# Fitting a helical minibinder to 4-nitrobenzoate reductase

How can a small helical protein grip a surface where nonpolar side chains sit among acids, bases and exposed loop backbone? This site on 4-nitrobenzoate reductase from Actinomycetes poses that problem, because covering its greasy groups also takes water away from their polar neighbors.

The target sequence: MSSTAPEDVARPLLALPAIEAFDAIVRGRRSVRSYADVQVPRRTVRDVLELAARAPSNSNVQPWHTYVLTGRHKRALTDSVLRYYDTIGRTVREFDYQPGPDGWEEPYKERRESFGEGLYGRALGLSLADVDDREFYHRRNYDFFAAPVGLIVTVARNPRLSALIDAGAYIQTILLSARSRGLSTCAQASFLDFHPAVRECLAIPTHRTIVCGISLGYEDAQHPIASNATTREPVDRHVTFLWDDDD

The starting binder, 73 residues long: DLEELLKIAIKALKHNYEIYAKEGDIKLLDENIKFTKRLIRMAKKAGLKKIIKMLKKELKKYKKAKAEAEAAQ

Modelled complex:
């Protein structure tokens, strides 16, 4: 008598050690803001991005386009953005991205403030009154925190909001792919304020919207900023189970 | 230099206006008006007469578009 029991169809695709390895990659991925002066091979960056292309997208339209910068090209972008920063300042973003400073509502207002306290307060030892020192550390975004590789991620504008959702999946796949290869990253929305300088420097066509920067390299764990850690809300705060318990 | 960077910022204003024209997001138009006013102040401090004229032309365009959008409601 041959039959397929229900547990046979539920068998996991991976052995337990591979599941544990994947979980460690996800748990170990952090936003790293200090990098060692160690080169990353072009082939490694290519492999990260090749795997990231497996990210899902609405109707498989794959709306992303990534610019990879090292050496003099990364320095040129940094110089262009910092010149714009110091002269013009922040520019209106290409889409309605976040509330203004006074428009944040709870619980997101408290979470945002707690993040800033962790990064600037606990990790860097700065108070809210240390405006110049906070700006000094903020400006490190535009050098990709001294990472040897900088990425600028764009999406095609035509699919509108679905392209931004697709960008989120693509970006996270980059971060995890890099982590699995021993690399560290930070996704950086800060570049959105300076899209004119980024667009001019990289000759980004107008049909592409800049979504974020990504620093990529090996972490410098000795820098004080490396002590910054973020927490997560318990699963019950954001999951509702509609589950049949009585059958 | 400032003049070159202001020209880059003007390109950004025009780019965001084209987004508004295609997508209708009035918030982009409001932000363009605010940003243009800031750029005009910078250009005036530097005596950049041609840039001031370009920015005033853009500001007038954005204010007109906003008035038309409000009248259509």

The binder's first helix ran from target Y84, T87 and I88 past P196 and E200 to R157 and R160. Its second helix lay along the target's stretch from I88 to D96.

Each trial altered the reference, meaning the best design so far, and was compared with it. All structures and effects on binding were computed, with none measured.

## Trial 1: L5K, D25N and E31R

In the binder, L5 on helix 1 nestled against target R83, Y84, T87 and I88, loop residue D25 grazed target D96, and E31 on helix 2 rested on target V92. The changes were predicted to weaken binding greatly.

The variant could not be placed reliably. New positive charges beside nonpolar target residues may have been costly, but no single change could be blamed.

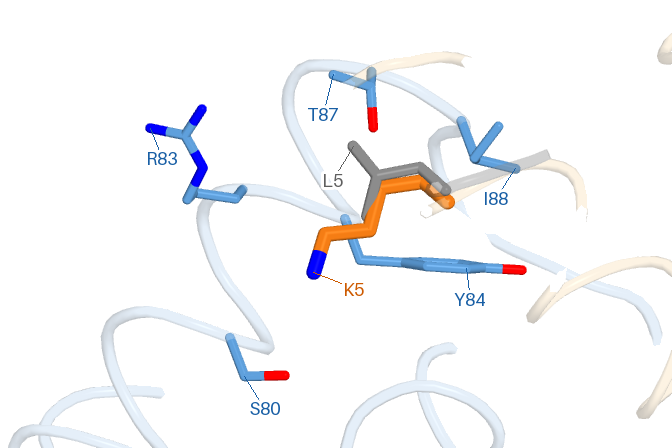
L5K beside target R83, Y84, T87 and I88, with the old side chain in gray, the new one in orange and target residues in blue. In every panel, a dashed line is a polar contact in that particular model; the discussion ignores those that don't recur across predictions.

## Trial 2: Y20F and D30A

Neither Y20 on the binder's first helix nor D30 on its second had a lasting contact with the target. Predicted affinity increased, and this variant became the reference.

The new residues made no steady contact either, and binder N16 lost its hydrogen bond to the backbone of target R93. The contacts did not explain the gain, though alanine may have stabilized its helix.

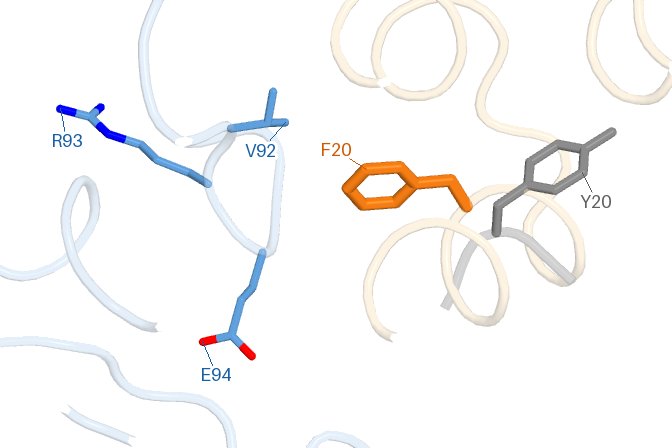
Y20F near target V92, R93 and E94.

## Trial 3: E4Q and L5P

Early in helix 1, binder E4 brushed target R83, while L5 covered the patch from R83 to I88. The calculation rated the variant about level with the reference, which stayed.

Q4 had no steady partner, and P5 retained target R83, T87 and I88 but lost Y84. Proline usually disrupts helices, but perhaps did little harm so near the beginning of one.

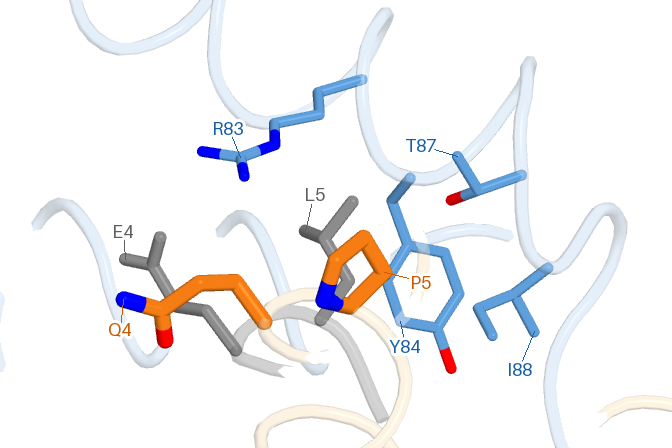
L5P and E4Q with target R83, Y84, T87 and I88.

## Trial 4: H15D and L28H

Binder H15 on helix 1 hydrogen-bonded to target E94 and touched T206, while L28 on helix 2 lay against target F95. Predicted affinity hardly moved, and neither change was kept.

Both new side chains only skimmed the target. The salt bridges from binder K11 to target E200 and binder E23 to target R157 also disappeared, suggesting that neither was essential.

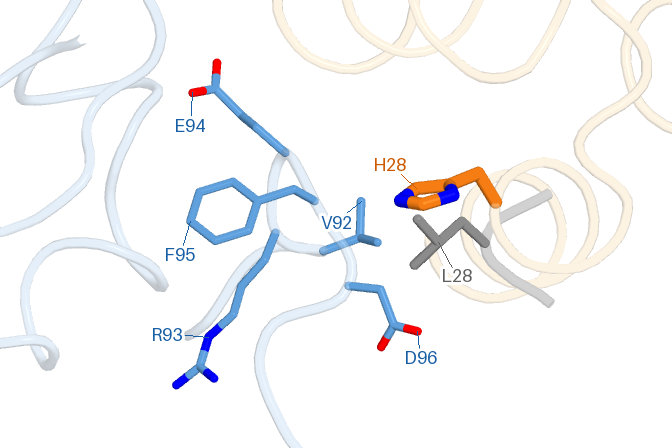
L28H along the target loop from V92 to D96.

## Trial 5: M42V

Binder M42 reached from helix 2 to target I88. This lone change was strongly disfavored by the calculation.

V42 no longer held that contact. Valine is shorter than methionine and branches next to the backbone, which suits helices poorly, so lost reach or disturbed helix packing could have contributed.

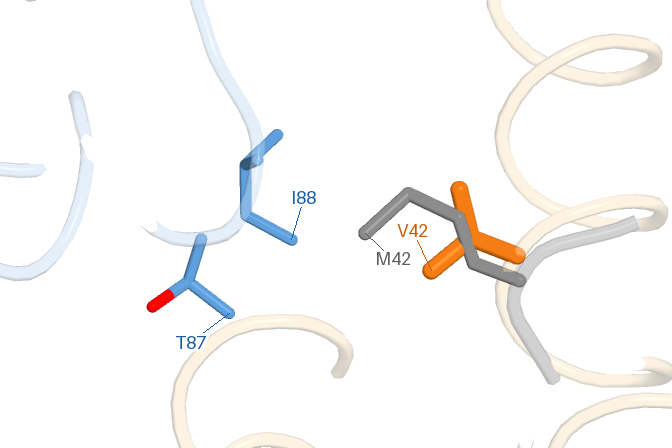
M42V near target T87 and I88.

## Trial 6: L2P and H15E

On helix 1, binder L2 leaned on target T87, and H15 engaged target E94 and T206. The pair was computed to be roughly neutral, leaving the reference in place.

P2 and E15 made only glancing contacts, and the salt bridges to target E200 and R157 vanished again. Binder A9 settled against target I88, possibly offsetting those losses.

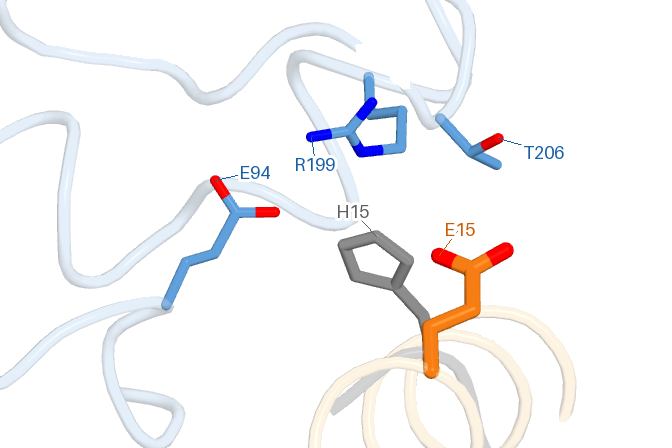
H15E with target E94, R199 and T206.

## Trial 7: E23T and E31Y

At the end of helix 1, binder E23 formed a salt bridge with target R157 and lay against R160. Binder E31 touched target V92. The variant was far inferior by the score.

T23 still met target R160 but lacked the salt bridge, and Y31 stayed on target V92. That bridge had been lost harmlessly before, so likelier causes were the reduced negative charge near the arginines or the bulk of tyrosine.

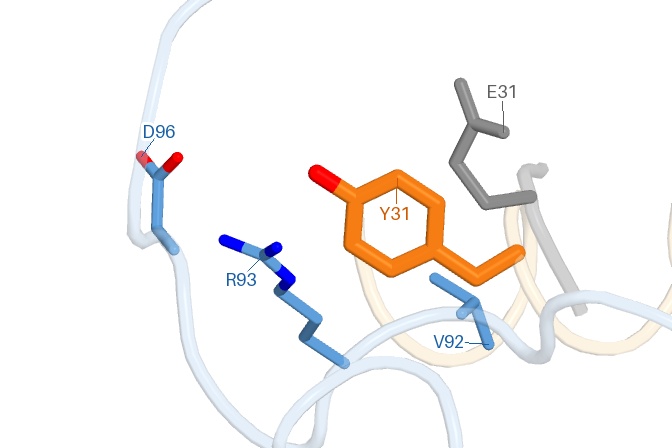
E31Y beside target V92, R93 and D96.

## Trial 8: E31Q and F35E

On helix 2, binder E31 sat against target V92, and F35 spanned target I88, T91 and V92. Binding was predicted to stay about the same, so the reference stood.

Q31 preserved the V92 contact, while E35 touched target T91 and hydrogen-bonded to it. That bond may have compensated for the missing ring, or the ring may have contributed little.

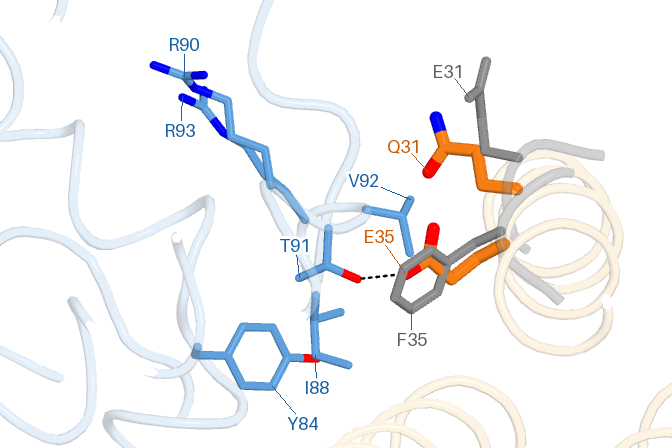
F35E and E31Q with target I88, T91, V92 and their neighbors.

## Trial 9: E23R, N32D and R38V

Binder E23 faced target R157 and R160. On helix 2, N32 grazed target V92, and R38 hydrogen-bonded to the backbone of target I88 and R90. Predicted affinity decreased sharply.

No dependable arrangement of the complex emerged. R23 would plausibly repel the target's arginines, and a valine side chain cannot supply the hydrogen bonds of R38, but these effects were not separated.

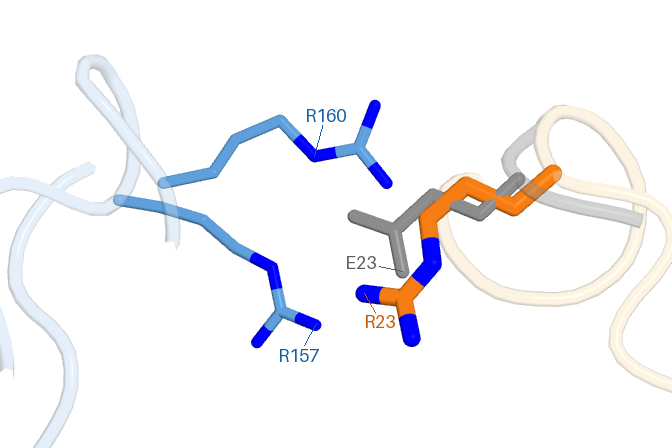
E23R near target R157 and R160, with the variant laid onto the earlier design's pose.

## Trial 10: L2A and A12L

In helix 1, binder L2 touched target T87, and the small A12 sat against target P196. The changes were computed to be highly unfavorable.

The binder's position was left uncertain. Since position 2 had tolerated proline, suspicion fell on L12, which may have been too large for the space beside target P196.

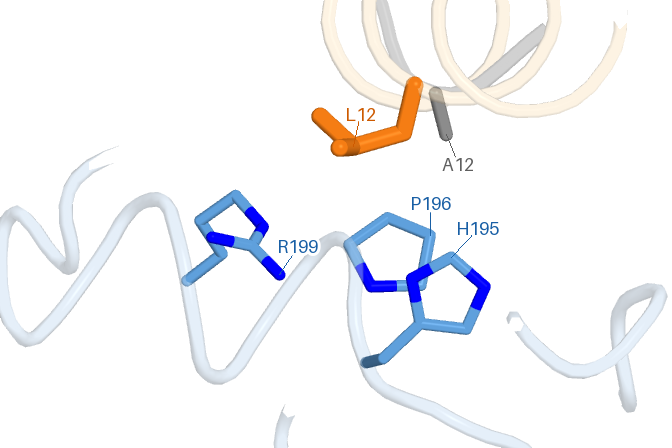
A12L with target H195, P196 and R199.

## Trial 11: K11R, I19L and R38E

On helix 1, binder K11 paired with target E200 and I19 rested on target R157, while R38 on helix 2 held the target backbone at I88 and R90. The calculation heavily disfavored the combination.

It yielded no trustworthy pose. K11R and I19L are chemically mild, making R38E the likeliest cause, because glutamate cannot donate hydrogen bonds to backbone carbonyls as arginine can.

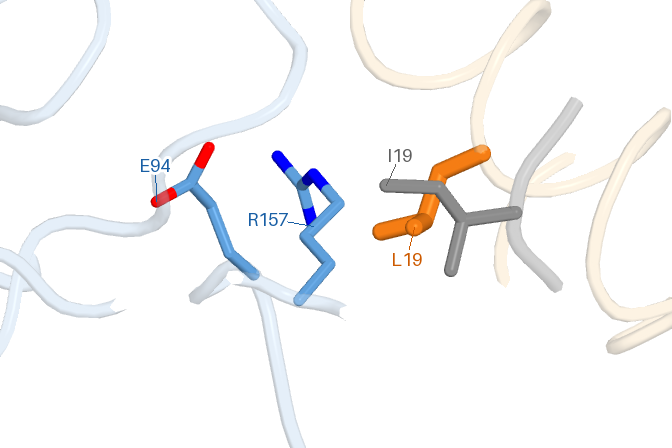
I19L near target E94 and R157.

## Trial 12: L6V and E23Y

Toward opposite ends of helix 1, binder L6 pressed on target I88 and E23 engaged target R157 and R160. Binding was predicted to weaken severely.

The new contacts could not be established. Valine may have fallen short of target I88, or removing the acid may have reduced attraction to the arginines.

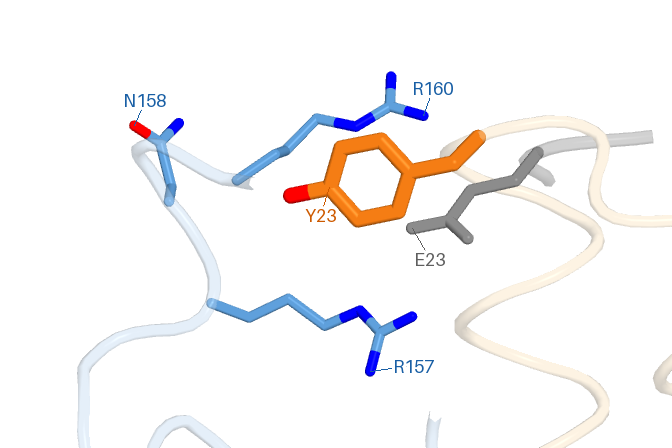
E23Y near target R157, N158 and R160, with the variant superimposed on the earlier design's pose.

## Trial 13: A12G

This change removed the methyl group of binder A12, which lay against target P196. It was predicted to strengthen binding and joined Y20F and D30A in the reference.

G12 only brushed target H195 and P196, but binder H15 now touched target R199 and hydrogen-bonded to it. Glycine may have let the helix settle closer, which would also fit the result with bulky leucine.

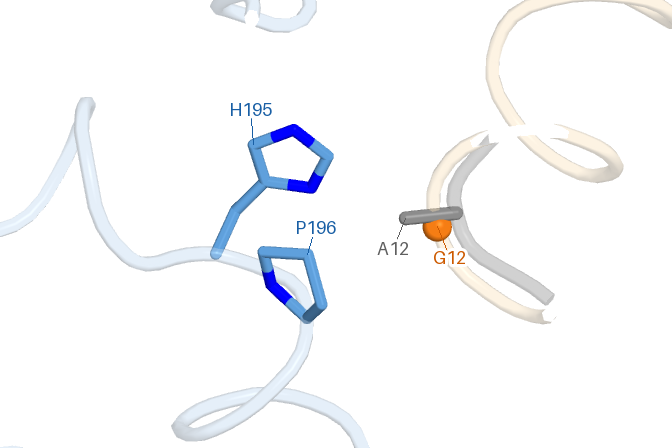
A12G beside target H195 and P196.

## Trial 14: D25N, N32Q and F35L

Binder D25, in the loop, had no steady partner by now. On helix 2, N32 skimmed target V92 and F35 covered target I88, T91 and V92. The variant was superior by the score, and all three changes were carried forward.

N25 and Q32 behaved much like their predecessors, while L35 kept target T91 and V92 but released I88. These contacts did not account for the improvement, and the credit belonged to the set.

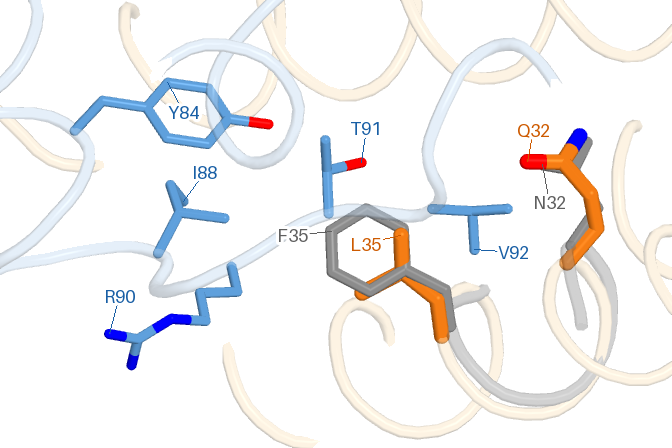
F35L and N32Q with target Y84, I88, R90, T91 and V92.

## Trial 15: L35I

Binder L35, lying on target T91 and V92, was exchanged for its isomer. Predicted affinity was essentially unchanged, and leucine stayed.

I35 retained only target V92. Together with the glutamate variant, this suggested a position tolerant of different shapes.

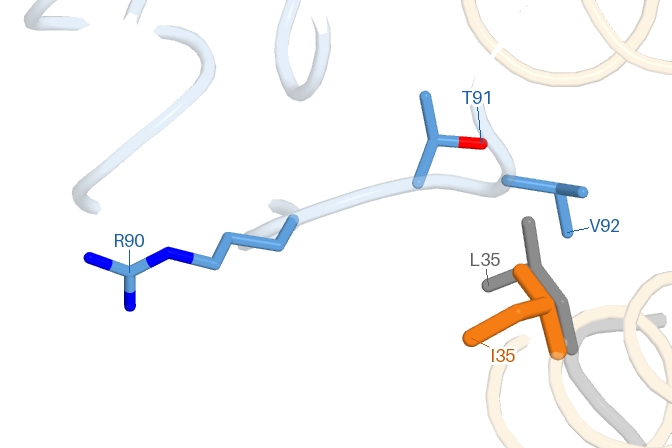
L35I beside target R90, T91 and V92.

## Trial 16: E18L and E23R

In this reference, binder E18 on helix 1 formed a salt bridge with target R157, and binder E23 formed one with target R160. Replacing both acids was computed to be unfavorable.

L18 made no lasting contact, and R23 brought its positive charge close to target R160. Lost attraction and added repulsion probably both played a part.

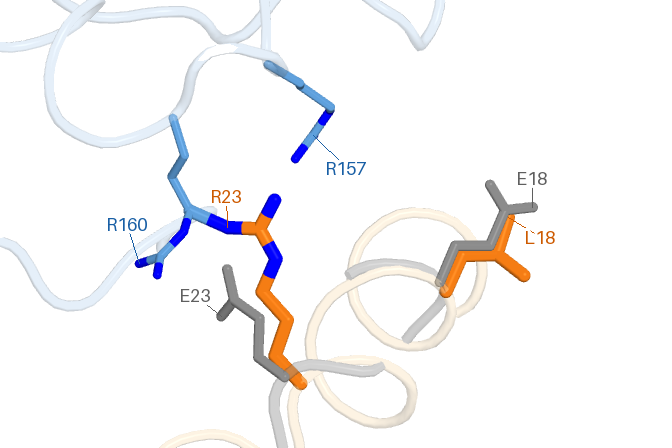
E23R and E18L near target R157 and R160.

## Trial 17: L5G and M42A

Binder L5 still covered target R83, Y84, T87 and I88, and binder M42 met I88 from helix 2. The calculation found little difference, and the reference was retained.

G5 only grazed the patch, and A42 had no steady contact. Losing touch with target I88 therefore seemed insufficient to explain M42V, leaving valine's branched shape as the more plausible problem.

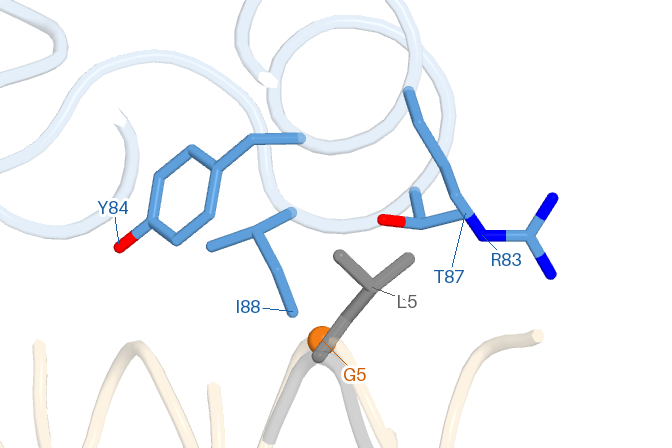
L5G with target R83, Y84, T87 and I88.

## The final design: A12G, Y20F, D25N, D30A, N32Q and F35L

The best design came from trial 14. It was far superior to the start by the score, and its interface was modelled with confidence.

Its sequence: DLEELLKIAIKGLKHNYEIFAKEGNIKLLAEQIKLTKRLIRMAKKAGLKKIIKMLKKELKKYKKAKAEAEAAQ

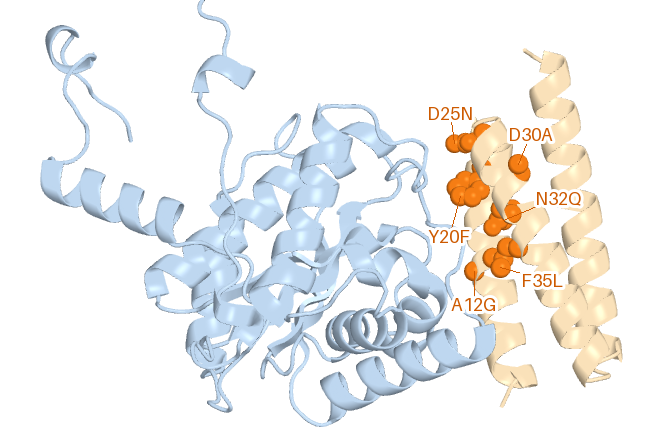
The final complex, with the target in pale blue, the binder in pale orange and side chains that differ from the start as orange spheres.

## What this target wants from a binder

In the final model, binder L5, L6, I8, A9 and M42 covered the target surface around Y84 and I88. Binder F20, K27, L28, E31 and L35 lined the target loop from T91 to D96. Binder H15 and R38 supplied hydrogen bonds, while binder K11, E18, E23 and K27 paired with target E200, R157, R160 and D96, respectively.

The predictions favor a minimal residue at binder position 12, opposite target P196, where glycine gave the only gain traced to a single change. They also favor acids at 18 and 23 facing the target's arginines, and arginine at 38 to bond with its backbone, although that evidence came from combined changes. F20 with A30, and N25 with Q32 and L35, were favored as groups.

Positions 5, 15 and 35 accepted quite different side chains, so a contact was not always a requirement. The predictions argue against valine at 42 and, less directly, against bulk at 12, lysine at 5, arginine or tyrosine at 31, and giving up the acid at 23 or the arginine at 38.